The target is ferrous iron transport protein A from Clostridiales bacterium: MRRKWNIEAGDGVHTVEYRRSFFGIVRVIIDGESFNLGYVSRLSKRSEPFRVGDEQCVLIIKRGGGAEIMSTDCKVERVKVGT

The starting antibody Fv, numbered sequentially along each chain (H: heavy, L: light, target residues unprefixed): VH: QVQLQESGPGLVQPSQSLSITCTVSGFSLSKKSIHWVRQSPGKGLEWLGVISAEGDALYNAAFISRLSISKDNSKSQVFFKMNSLQTNDTAIYFCVRLLTSRSLEAYWGQGTLVTVSA VL: DVLMTQTPLSLPVSLGDQASISCRSSQTLGRILGKQEPEWYLQKPGQSPKLLIYKTSNRFSGVPDRFSGSGSGTDFTLKISRVEAADLGVYYCFQSLLPSSTFGGGTKLEIK

This is the structural model for those sequences.
Amino acid sequence: MRRKWNIEAGDGVHTVEYRRSFFGIVRVIIDGESFNLGYVSRLSKRSEPFRVGDEQCVLIIKRGGGAEIMSTDCKVERVKVGT
Amino acid sequence: QVQLQESGPGLVQPSQSLSITCTVSGFSLSKKSIHWVRQSPGKGLEWLGVISAEGDALYNAAFISRLSISKDNSKSQVFFKMNSLQTNDTAIYFCVRLLTSRSLEAYWGQGTLVTVSA
Amino acid sequence: DVLMTQTPLSLPVSLGDQASISCRSSQTLGRILGKQEPEWYLQKPGQSPKLLIYKTSNRFSGVPDRFSGSGSGTDFTLKISRVEAADLGVYYCFQSLLPSSTFGGGTKLEIK
Repeated sequence: MRRKWNIEAGDGVHTVEYRRSFFGIVRVIIDGESFNLGYVSRLSKRSEPFRVGDEQCVLIIKRGGGAEIMSTDCKVERVKVGT
Repeated sequence: QVQLQESGPGLVQPSQSLSITCTVSGFSLSKKSIHWVRQSPGKGLEWLGVISAEGDALYNAAFISRLSISKDNSKSQVFFKMNSLQTNDTAIYFCVRLLTSRSLEAYWGQGTLVTVSA
Repeated sequence: DVLMTQTPLSLPVSLGDQASISCRSSQTLGRILGKQEPEWYLQKPGQSPKLLIYKTSNRFSGVPDRFSGSGSGTDFTLKISRVEAADLGVYYCFQSLLPSSTFGGGTKLEIK
């Protein structure tokens, strides 16, 4: 599973990508930098705070393995992942 | 000028619901988040939750089962609802515009006292 | 969730003393990119809290330079180099990482 977002912050547009493998290994790419969260159960809900520039954000990993991004003050736009 | 003003019921009986309205001026709710904080003699300041500029809410885990935050941008109002109040929910409730990356500004409402008493 | 522990709970001083207030988090939040960057607030009697320090050590606009913040990891300190009467009240540290944003329990700065 792959999801990608743009976050419109005061210092420009930032990119976040969520990748979940078939075996439940989660990676997050923020402005090209990759972070490995390891195994995340489909039965759990998990929230991971992060910053882009000085903007407060949270990655919300939902039950079932989907994800959303929330920013307090920024517009978050989900971007179509390439074919 | 930025202002936040809470309006609540004052007195609530145990097991009932609390509804507080925060009316803001001097900025757009479509561009700024609003946080909720309460203050009680026993626990000091407690962060309760936030509603984002886009209208998404996040809650303190201790309150998530009984707290709901929503807003109406066109009315410049944020709505705080908490169910199943008990006497230890007696507190001053604040709506707050906390420090953000876009603005080095922090604004607190005056607070509204809510007393939970039989 | 994160616990923010402030010490001391009460700090009696004489005017002109140096004061030091500690705040410790039970764990580091923000496993991706976040780190603890606490804010410090002063609440004077009958008033709403006022921001003093943000991002660990930055003084908010209009805050005197006798206030200084420091720390890293899980351990943070607010220092007041010369306590004045206007500095009396309750000090709170605050960590802002969502969704577990947490205030410390408070430190009452009061006259001996």

All structures and outcomes here are computed rather than measured, so real binding may differ.

## Round 1: H:T100G, H:R102H, L:L33R

Q: What happens when H:T100G and H:R102H in CDR-H3 combine with L:L33R in CDR-L1?

A: Predicted affinity is much lower. L:R33 keeps the leucine's packing on I30 and F35, adding a salt bridge to E33 and a hydrogen bond to the R51 backbone. But H:G100 gives up packing on D73, H:H102 loses the arginine's hydrogen bond to that residue's backbone, and H:E54 lets go of K75 and V76. These heavy-chain losses may outweigh the additions.

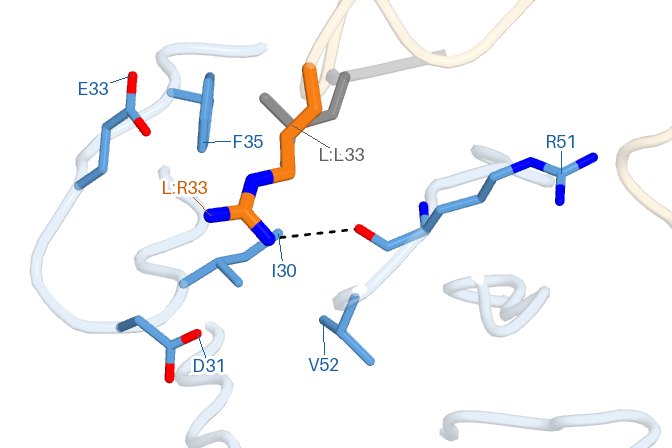
L:L33R near I30, E33, F35 and R51, with the old side chain gray, the new one orange and target residues blue. In every panel, a dashed line is a polar contact in that particular model; some don't hold up in repeat predictions, and the text doesn't count them.

## Round 2: H:S33N

Q: How does H:S33N fare in CDR-H1?

A: It brings a large predicted loss. The serine packs on T72 and hydrogen-bonds to D73 through both backbone and side chain. The variant has no reliable pose, so crowding by the larger asparagine is only an inference.

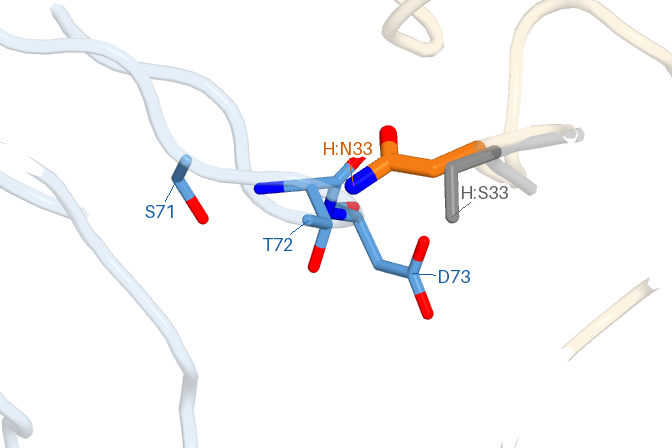
H:S33N overlaid on the earlier design's pose, beside S71, T72 and D73.

## Round 3: H:S33M, H:S101E

Q: What about H:S33M together with H:S101E?

A: The pair underperforms badly in silico, and the model cannot place it with confidence. Methionine may be too bulky against T72 and D73. H:S101 packs on D54 and E55 and hydrogen-bonds to the latter, so glutamate there could be repelled. Either substitution might be responsible.

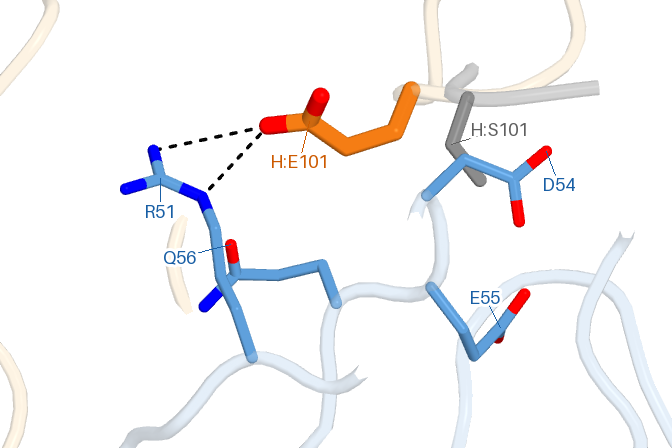
H:S101E near D54, E55 and Q56.

## Round 4: L:G34A

Q: What does a methyl group do in CDR-L1, through L:G34A?

A: The modelled interaction gets stronger, making this the running best. Glycine makes no lasting contact, whereas alanine packs on F50 and may also restrain the loop. L:K35 gains a backbone hydrogen bond to R51 and H:L58 reaches V58, although H:E54 loses its bond to V76.

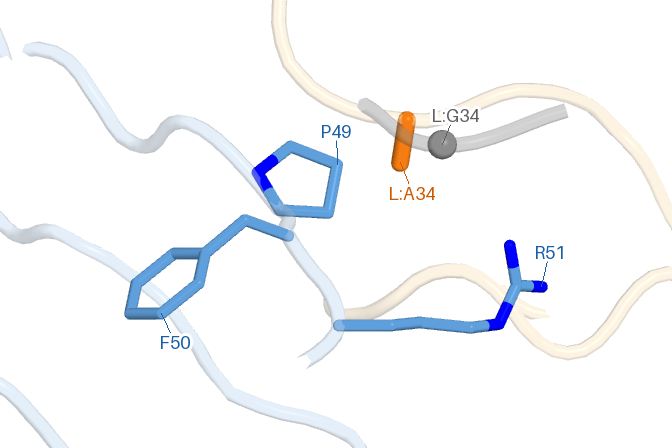
L:G34A beside P49, F50 and R51.

## Round 5: H:T100S, L:E37Y, L:L97I

Q: How do H:T100S, L:E37Y and L:L97I work together?

A: They give a large predicted loss, with no trustworthy pose. In the running best, H:T100 has no stable contact, L:E37 forms a salt bridge with R51, and L:L97 packs on P49. Tyrosine cannot make that bridge, and isoleucine branches differently from leucine, but the cause is unresolved.

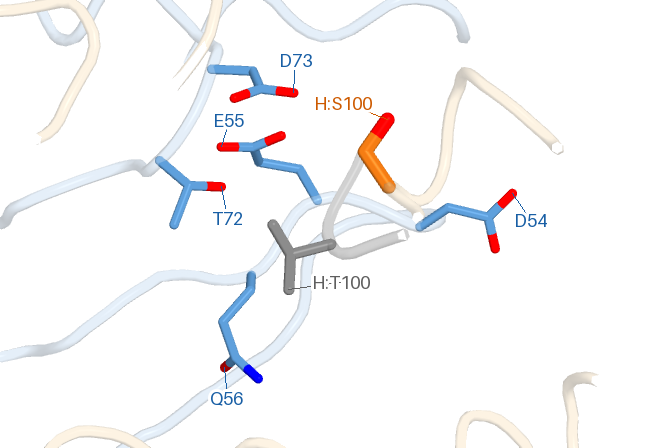
H:T100S overlaid on the earlier design's pose, near D54, E55, T72 and D73.

## Round 6: H:K31R

Q: Does H:K31R in CDR-H1 make a difference?

A: Predicted affinity is essentially unchanged, and the lysine stays. Both side chains only graze D73, so exchanging one positive charge for another probably matters little here.

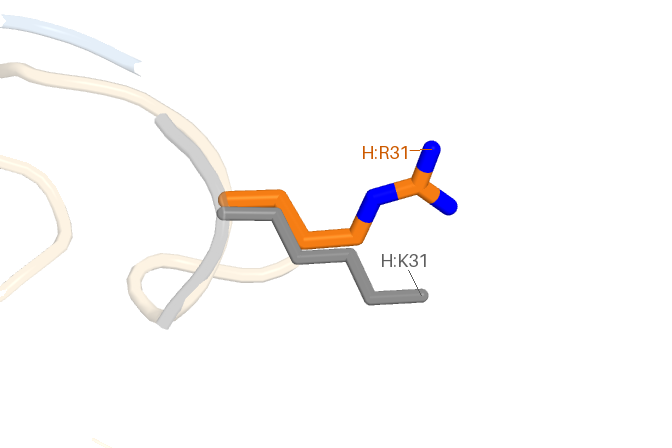
H:K31R, with no target residue close enough to draw.

## Round 7: H:K31H, H:E54L, L:L33M

Q: What comes of combining H:K31H, H:E54L and L:L33M?

A: The modelled interaction gets much weaker. Both heavy-chain positions remain marginal, H:31 near D73 and H:54 near C74 to V76. L:M33 extends the leucine's packing on F35 and F50 across a hydrophobic patch including V28, I30 and L37. H:T100 gains a hydrogen bond to D73, while H:L58 leaves V58. These contacts do not explain such a drop.

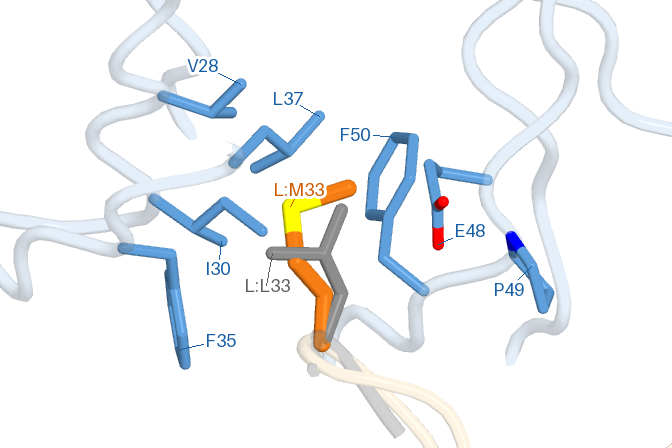
L:L33M among V28, I30, F35, L37 and F50.

## Round 8: H:K31W, H:K32Y, L:K35S

Q: What if three lysines change, through H:K31W, H:K32Y and L:K35S?

A: Predicted affinity falls sharply. The aromatics merely brush D73, as the lysines do, and L:S35 keeps the backbone hydrogen bond to R51. The salt bridge from L:E37 to R51 disappears. Removing three positive charges may also hurt against a site rich in acidic residues.

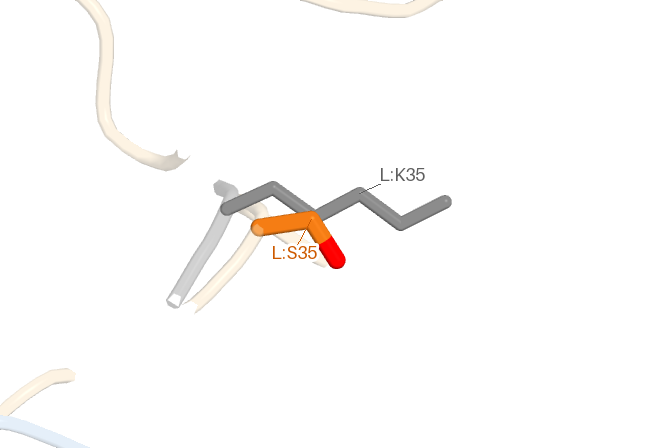
L:K35S, with no target residue near enough to show.

## Round 9: H:A53I, L:L33N

Q: How does H:A53I in CDR-H2 fare alongside L:L33N?

A: The pair outperforms in silico and becomes the running best. H:I53 preserves the backbone-to-backbone hydrogen bond with T72 and extends its packing from D73 to C74. L:N33 stays on F35 and trades F50 for R51, hydrogen-bonding to its backbone.

H:V50 now meets T72 and H:E54 regains its bond to V76, while L:K35 and L:E37 lose their links to R51. Fuller packing and a satisfied polar side chain could both help, but their shares cannot be separated.

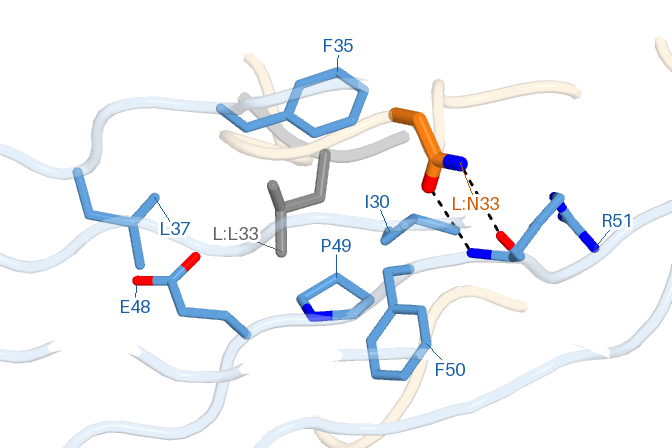
L:L33N near F35, F50 and R51.

## Round 10: H:S33G, H:E54Q, H:T100S

Q: What follows from H:S33G, H:E54Q and H:T100S, one in each heavy-chain CDR?

A: The result is a predicted gain, and all three enter the running best. H:G33 gives up the serine's side-chain contacts but keeps the backbone hydrogen bond to D73. Neutral H:Q54 retains K75 packing and the bond to the V76 backbone, and adds packing on V76. H:S100 rests on D73, as threonine does beforehand.

H:K32 gains a salt bridge to D73 and H:S101 a backbone hydrogen bond to E55, though a few light-chain contacts fade. Smaller side chains may let the loops settle around D73. H:T100S also appears in round 5, so it is evidently tolerable in at least some company.

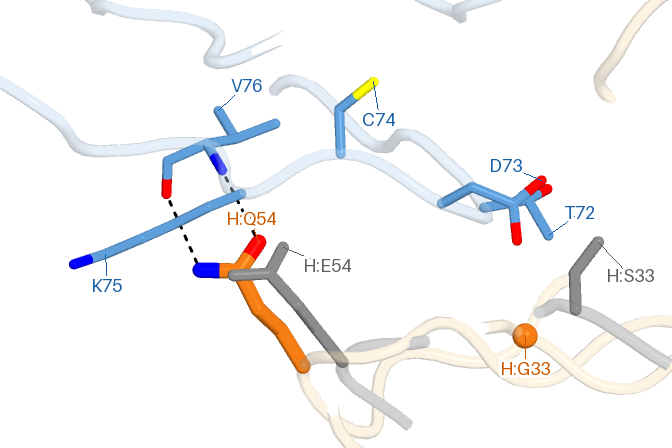
H:E54Q and H:S33G along the target's T72 to V76 stretch.

## Round 11: L:N33Q, L:P99W

Q: What is the effect of L:N33Q with L:P99W in CDR-L3?

A: The modelled interaction weakens. L:Q33 packs on R51 but loses the asparagine's F35 contact and both hydrogen bonds to R51, perhaps because it is a carbon longer. L:W99 adds P49 and V58 to the proline's S47 contact, yet replacing proline could loosen the loop. Neither substitution is tested alone.

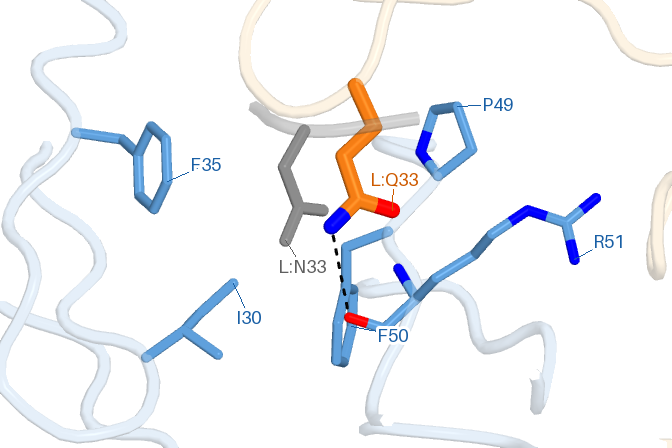
L:N33Q near F35, F50 and R51.

## Round 12: H:V50H

Q: How does the design respond to H:V50H in CDR-H2?

A: It underperforms by a wide margin in silico. Histidine packs on T72 like valine and adds a hydrogen bond to it, and L:E37 regains its R51 salt bridge. The contacts offer no explanation, though a larger, polar ring may be costly to bury here.

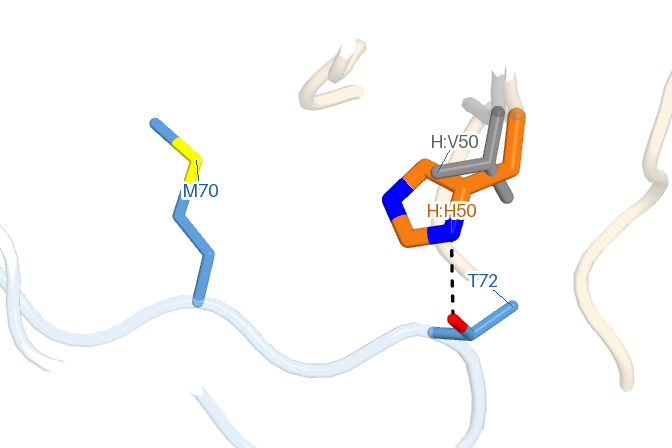
H:V50H beside M70 and T72.

## Round 13: L:I32L

Q: What does L:I32L change in CDR-L1?

A: It is about even in silico, so isoleucine is retained. Both isomers pack on V28, F35, L37, E48 and F50. Leucine also reaches I30, while L:R31 loses a hydrogen bond to the L37 backbone. This mostly hydrophobic patch seems to accept either shape.

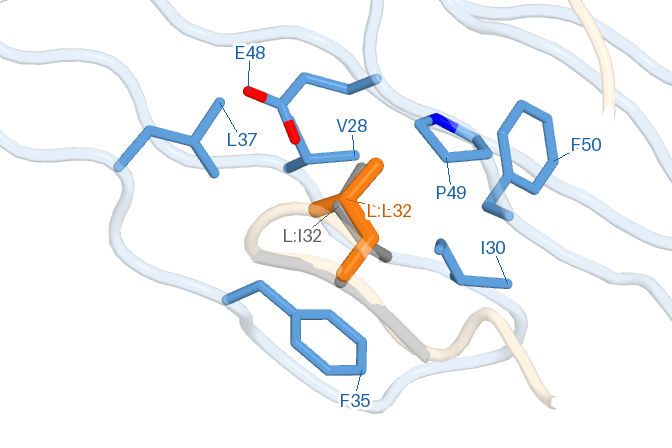
L:I32L among V28, I30, F35, L37 and F50.

## Round 14: H:L104Y

Q: Where does H:L104Y in CDR-H3 leave the design?

A: Predicted affinity holds level, and the running best stands. Leucine makes no consistent contact and tyrosine only skims D54, suggesting a peripheral position. H:R102 loses a hydrogen bond to the E8 backbone at no evident net cost.

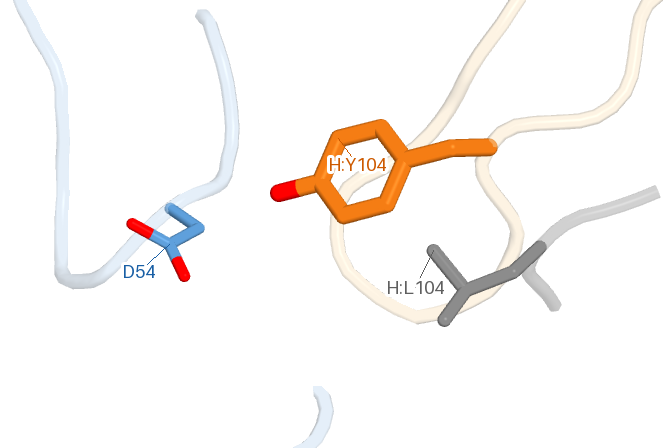
H:L104Y near D54.

## Round 15: L:A34G

Q: What happens with L:A34G in the current background?

A: A large predicted loss follows. Alanine now packs on P49, whereas glycine hardly reaches F50 and R51. Other light-chain contacts return, but H:K32 loses its salt bridge to D73 and H:S101 its backbone bond to E55. Together with round 4, this suggests the methyl group helps position the whole interface.

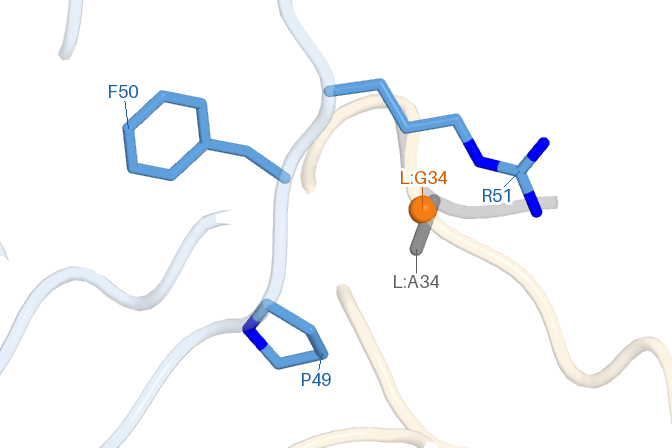
L:A34G beside P49, F50 and R51.

## The overall best

The round 10 design is the overall best, with a confidently modelled interface and much higher predicted affinity than the start. It carries H:S33G, H:A53I, H:E54Q, H:T100S, L:L33N and L:G34A: VH: QVQLQESGPGLVQPSQSLSITCTVSGFSLSKKGIHWVRQSPGKGLEWLGVISIQGDALYNAAFISRLSISKDNSKSQVFFKMNSLQTNDTAIYFCVRLLSSRSLEAYWGQGTLVTVSA VL: DVLMTQTPLSLPVSLGDQASISCRSSQTLGRINAKQEPEWYLQKPGQSPKLLIYKTSNRFSGVPDRFSGSGSGTDFTLKISRVEAADLGVYYCFQSLLPSSTFGGGTKLEIK

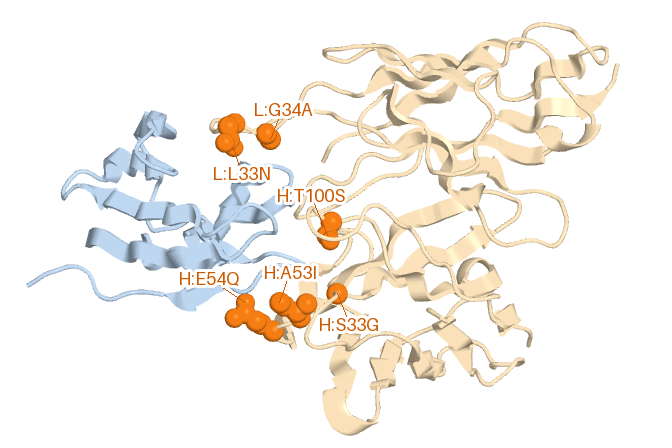
The final complex, with the target pale blue, the binder pale orange and side chains that differ from the start as orange spheres.

## What this target wants

The predictions favor a heavy chain fitted closely along M70 to V76. That means a small residue at H:33, compact valine at H:50, and H:K32 pairing with D73. H:I53, H:Q54 and H:S100 suit this stretch too, though each arrives with other substitutions. H:S101 hydrogen-bonds to E55, and H:R102 to the backbone around E8.

On the light chain, they favor isoleucine or leucine at L:32 against the F35, L37 and F50 patch, asparagine at L:33 for the R51 backbone, and alanine at L:34, the best-isolated gain. L:K55 supplies a salt bridge to D54.

The predictions argue against enlarging H:33, histidine at H:50 and glycine at L:34, and less specifically against removing several lysines at once. Extra contacts alone do not ensure higher predicted affinity.